Shaping an antibody against a DNA ligase BRCT domain

The target is the BRCT domain of Geobacillus kaustophilus DNA ligase: PADSAFAGKTVVLTGKLASMSRNEAKEEIERLGGRVTGSVSRSTDLVIAGEDAGSKLEKAQQLGIEIWDESRFLQEINRGKR

The starting binder is an antibody Fv: VH: QVQLVQSGAEVKKPGSSVKVSCKASGGYITHFAISWVRQAPGQGLEWMGWITGYDGKTNYAQKFQGRVIITADESSNTAYMELNSLKSEDTAVYYCAKSNGGGNTYPGVPTVLWLDIWGQGTMVTVSS VL: DIVLTQTPLSLPVSLGDQASISCRSSQSLLDEAIFLSLHWYLQKPGQSPKLLIYKVDLRFSGVPDRFSGSGSGTDFTLKISRVEAEDLGVYFCSQGLSDPPITFGAGTKLELK

Binder residues carry H: (heavy chain) or L: (light chain), and unprefixed residues are the target's. Numbering is sequential along each chain. All structures and binding effects here are computed, not measured.

The heavy chain's third binding loop, CDR-H3, lies along the target loop from Gly64 to Asp69, between helices bearing Gln61 and Arg72. CDR-H1 meets Asp3 to Ala5, while the light chain touches Leu63 and Arg42. Each mutant is compared with the parent, the best design so far.

1. What does H:Asn104Ser do in CDR-H3? Prediction: the modelled interaction gets stronger, and this mutant becomes the parent. Asparagine rests against Ile67, whereas serine hydrogen-bonds to its backbone and touches Glu66. H:Val112 also gains a backbone bond with Gly64. A short polar side chain seems to seat the loop better.

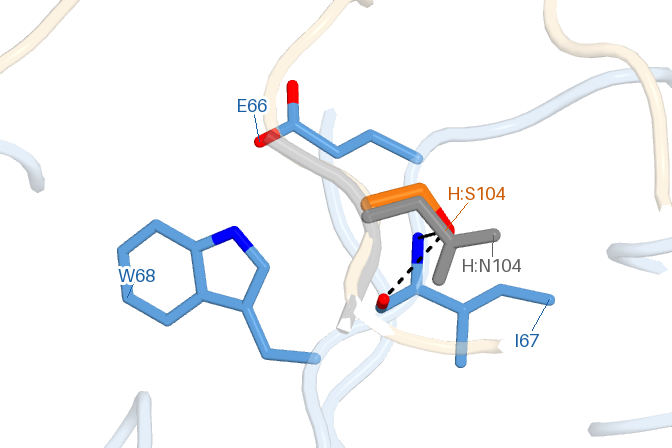
H:Asn104Ser beside Glu66, Ile67 and Trp68, with the old side chain gray, the new one orange and target residues blue. Dashes in these pictures mark polar contacts in a single prediction; only those that persist from model to model count as bonds in the text.

2. How do H:Gly103Trp and L:Ala33Leu fare together? Prediction: the mutant ranks worse. The glycine backbone bonds to Glu66, Trp68 and Arg72, but tryptophan keeps only the Glu66 bond. In CDR-L1, leucine loses alanine's backbone bond with Gln62. Either loss could be responsible.

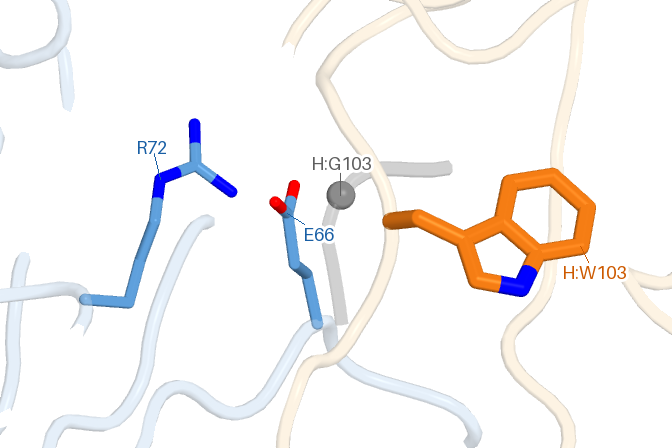
H:Gly103Trp near Glu66 and Arg72.

3. What follows from H:Ser104Ile with H:Thr111Pro? Prediction: the mutant ranks far worse. No reliable bound arrangement emerges, so new contacts cannot be read. Isoleucine lacks the hydroxyl that bonds to Ile67, and proline restricts the backbone near Gly64, so either might unsettle CDR-H3.

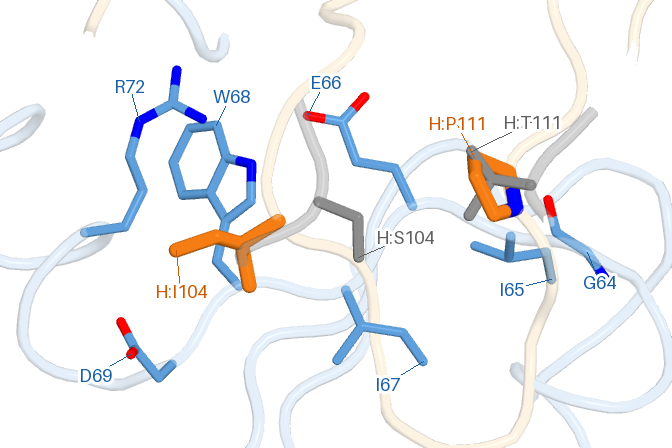
H:Ser104Ile and H:Thr111Pro laid onto the parent's pose, beside Gly64 to Asp69 and Arg72.

4. What about the aromatic pair H:His31Phe and L:Ala33Trp? Prediction: the ranking holds about level. Phenylalanine gives up histidine's hydrogen bond to the Asp3 backbone but lies against Asp3, Ser4, Ala5 and Arg79. Tryptophan trades the Gln62 bond for contact with Gln61. Packing may offset the lost bonds.

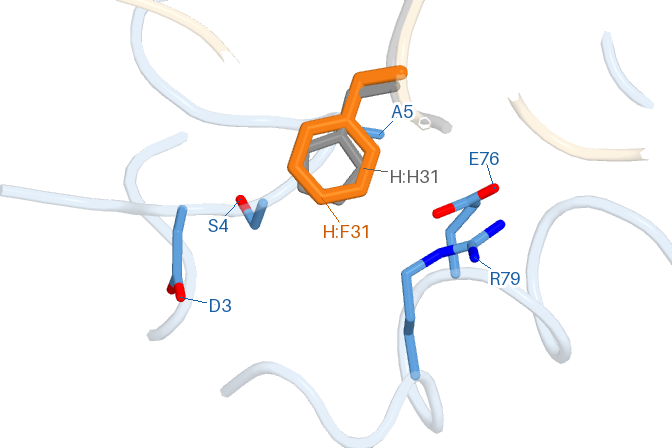
H:His31Phe near Asp3, Ser4, Ala5 and Arg79.

5. What happens with H:Thr111Ile alone? Prediction: the modelled interaction weakens. Threonine touches Gly64, while isoleucine finds no lasting contact. The backbone bonds from H:Val112 to Gly64 and L:Ala33 to Gln62 disappear, despite gains elsewhere. The longer side chain may displace this part of the loop.

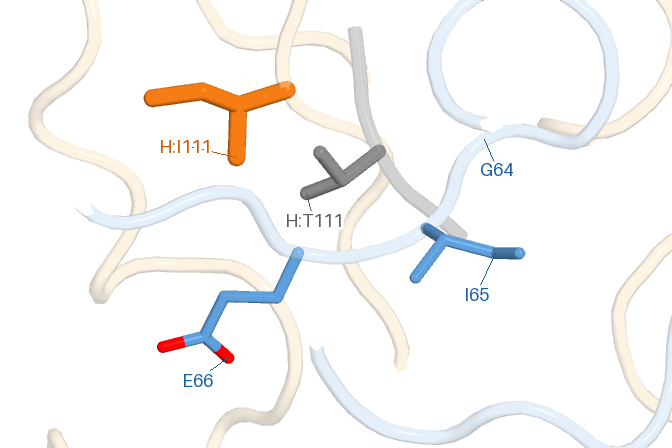
H:Thr111Ile beside Gly64, Ile65 and Glu66.

6. Do H:Thr30Val and H:Tyr54Lys shift the ranking? Prediction: it stays about the same. Valine takes over threonine's contact with Arg79, and lysine in CDR-H2 leans on Arg72 as tyrosine does. Neither contact appears to need its original side chain.

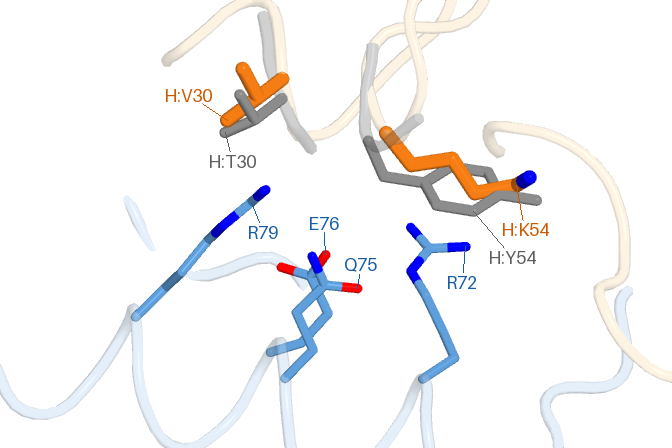
H:Thr30Val and H:Tyr54Lys near Arg72, Gln75, Glu76 and Arg79.

7. Where does H:Gly101Lys with H:Ser104Phe lead? Prediction: to a weaker modelled interaction. Lysine touches Glu66 more fully than glycine, but phenylalanine only grazes it and loses serine's bond to Ile67. Backbone bonds from H:Gly103 to Trp68 and Arg72, and from H:Thr105 to Ile67, also go. Crowding is plausible, though neither replacement is isolated.

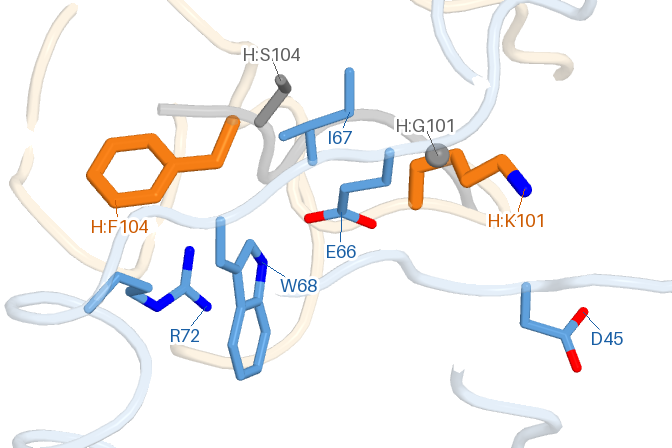
H:Gly101Lys and H:Ser104Phe near Glu66, Ile67, Trp68 and Arg72.

8. How does CDR-H1 respond to H:Tyr28Glu and H:Thr30Asp? Prediction: the mutant ranks about level with the parent. Aspartate adds a salt bridge to threonine's contact with Arg79, while glutamate puts a negative charge near Asp3, where tyrosine rests. Attraction and repulsion may cancel.

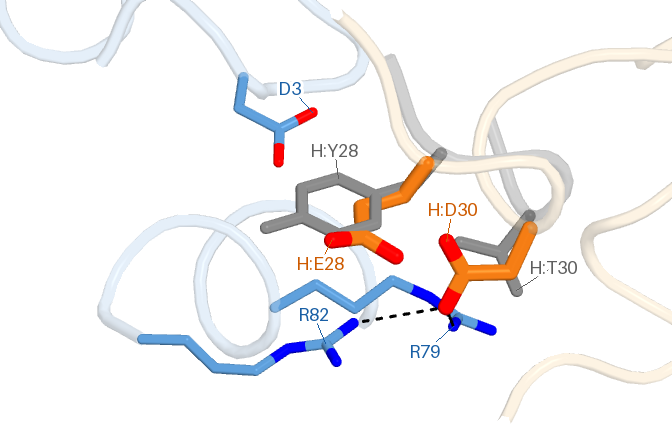
H:Tyr28Glu and H:Thr30Asp near Asp3, Arg79 and Arg82.

9. What does H:Gly103His do by itself? Prediction: little changes in the ranking. Histidine loses glycine's backbone bonds and only brushes Glu66 and Arg72, while H:Ser104 gains contact with Ile67. The contacts do not explain why this costs so little, but glycine appears dispensable.

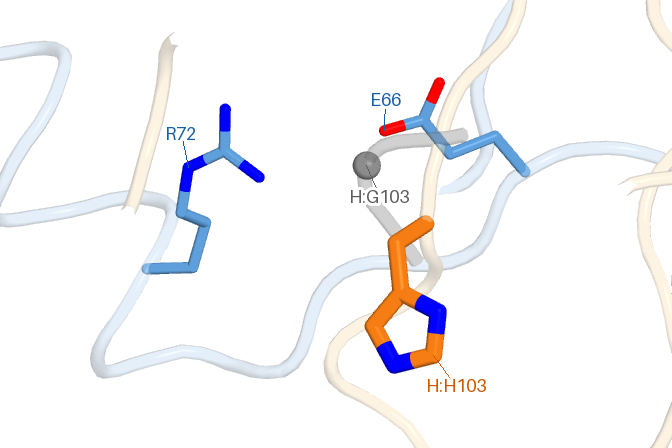
H:Gly103His near Glu66 and Arg72.

10. What comes of H:Val109Ser with H:Val112Ile? Prediction: the mutant ranks better and is the new parent. Serine hydrogen-bonds to Gln61, which valine merely touches. Isoleucine keeps both the packing and the backbone bond at Gly64, and H:Thr111 shifts its contact to Glu66. A hydroxyl suits glutamine's amide, but either replacement could supply the gain.

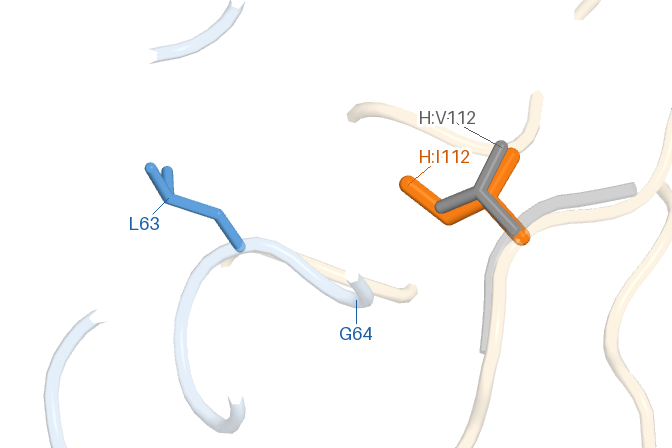
H:Val112Ile beside Leu63 and Gly64.

11. How about H:Thr105Gly together with H:Thr111Asp? Prediction: the modelled interaction becomes far weaker. H:Thr105 bonds to the backbones of Ile67 and Asp69 and lies against Arg72, and glycine keeps none of this. Aspartate loses the Glu66 contact, and H:Ile112 loses its Gly64 bond. Added flexibility and repulsion from Glu66 could both contribute.

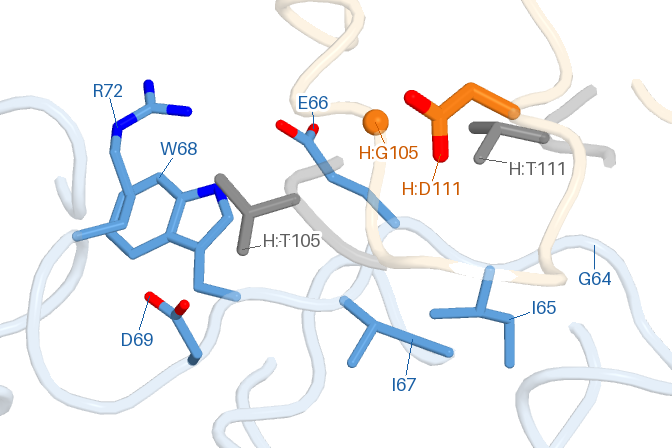
H:Thr105Gly and H:Thr111Asp beside Gly64 to Asp69 and Arg72.

12. What is the effect of H:Gly26Met and H:Ile112Ser? Prediction: this mutant ranks worse. Neither glycine nor methionine at H:26 holds a target contact. Serine retains the Gly64 backbone bond but loses isoleucine's packing, suggesting that nonpolar bulk matters at H:112, although H:26 could act indirectly.

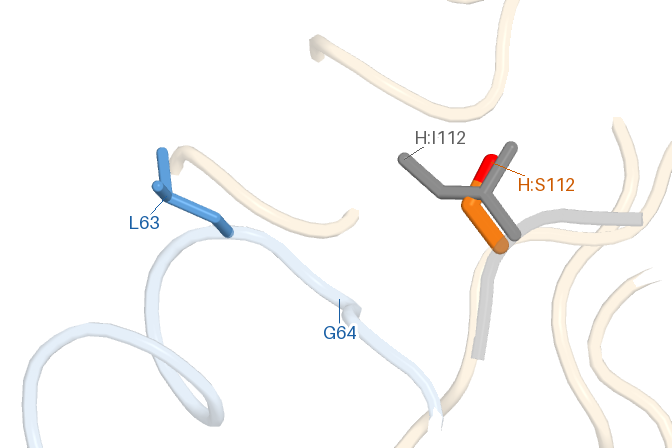
H:Ile112Ser beside Leu63 and Gly64.

13. Does H:Thr111Val make a difference? Prediction: hardly any to the ranking, so threonine stays. Valine, similar in shape, keeps the Glu66 contact and adds Ile65. Size seems to matter more here than the hydroxyl.

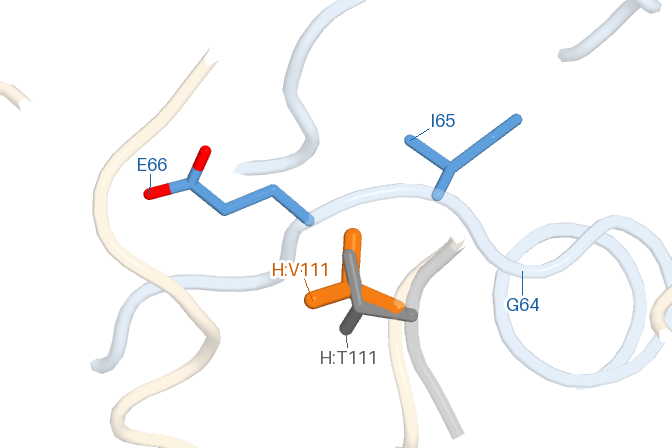
H:Thr111Val beside Gly64, Ile65 and Glu66.

14. How do H:Tyr28Ser and L:Glu32Leu compare with the parent? Prediction: the modelled interaction strengthens, and both are carried forward. Tyrosine's packing on Asp3 gives way to a hydrogen bond from the serine backbone, and H:His31 gains a bond to Asp3 too. Leucine touches Leu63 as glutamate does, but is probably a better match for that nonpolar side chain. Their separate shares are unknown.

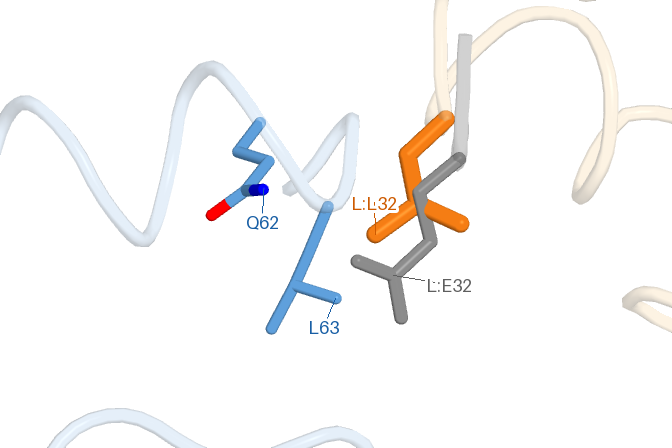
L:Glu32Leu beside Gln62 and Leu63.

15. What results from L:Ala33Ile and L:Ile34Leu? Prediction: the mutant ranks worse. Isoleucine at L:33 exchanges alanine's Gln62 backbone bond for contact with Gly64, and L:34 has no lasting contact before or after. The lost bond may contribute, though the tryptophan mutant loses it without falling behind.

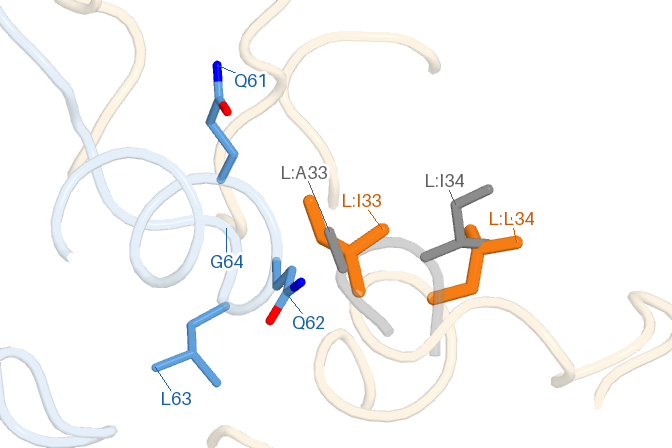
L:Ala33Ile and L:Ile34Leu near Gln61, Gln62, Leu63 and Gly64.

16. What does H:Thr111Val do in the current parent? Prediction: the ranking is essentially unchanged, and threonine is kept. Both side chains lie against Glu66. H:Gly102 gains a backbone bond to Glu66 while H:Gly103 loses its bond to Trp68, among other shifts that apparently balance.

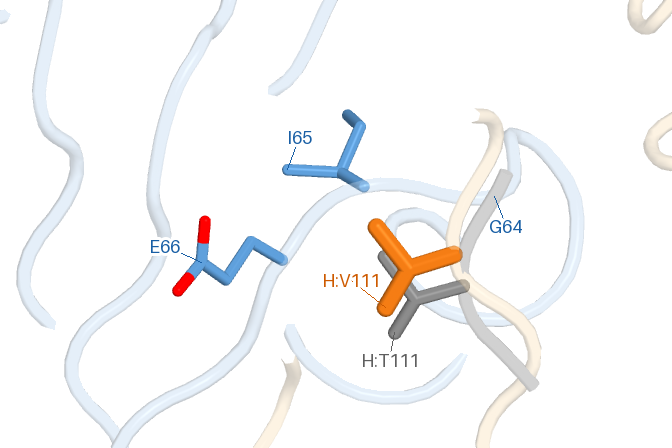
H:Thr111Val near Gly64, Ile65 and Glu66.

The best design is mutant 14, which combines H:Tyr28Ser, H:Asn104Ser, H:Val109Ser, H:Val112Ile and L:Glu32Leu. It ranks far better than the start, and its interface is predicted with confidence.

Its sequences are: VH: QVQLVQSGAEVKKPGSSVKVSCKASGGSITHFAISWVRQAPGQGLEWMGWITGYDGKTNYAQKFQGRVIITADESSNTAYMELNSLKSEDTAVYYCAKSNGGGSTYPGSPTILWLDIWGQGTMVTVSS VL: DIVLTQTPLSLPVSLGDQASISCRSSQSLLDLAIFLSLHWYLQKPGQSPKLLIYKVDLRFSGVPDRFSGSGSGTDFTLKISRVEAEDLGVYFCSQGLSDPPITFGAGTKLELK

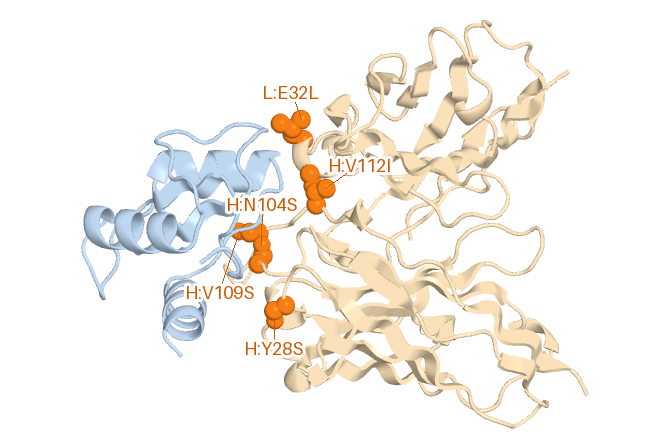
The whole final complex, with the target pale blue, the binder pale orange and side chains that differ from the start as orange spheres.

The predictions favor a binder whose CDR-H3 hydrogen-bonds along the target backbone from Gly64 to Asp69. At its center are a small polar serine at H:104, threonine at H:105 reaching Ile67 and Asp69, and the ring of H:Tyr106, never varied, against Ala49, Leu57 and Ile67. H:111 suits a compact threonine or valine. Paired replacements support a hydroxyl at H:109 for Gln61, a small residue at H:28 near Asp3, and nonpolar side chains at H:112 and L:32 for Gly64 and Leu63. The salt bridge from L:Asp57 to Arg42 persists but is untested.

The predictions argue against isoleucine at H:111. Less certainly, because these come in pairs, they disfavor bulky nonpolar residues at H:104, glycine at H:105, proline or aspartate at H:111, serine at H:112, and leucine or isoleucine at L:33.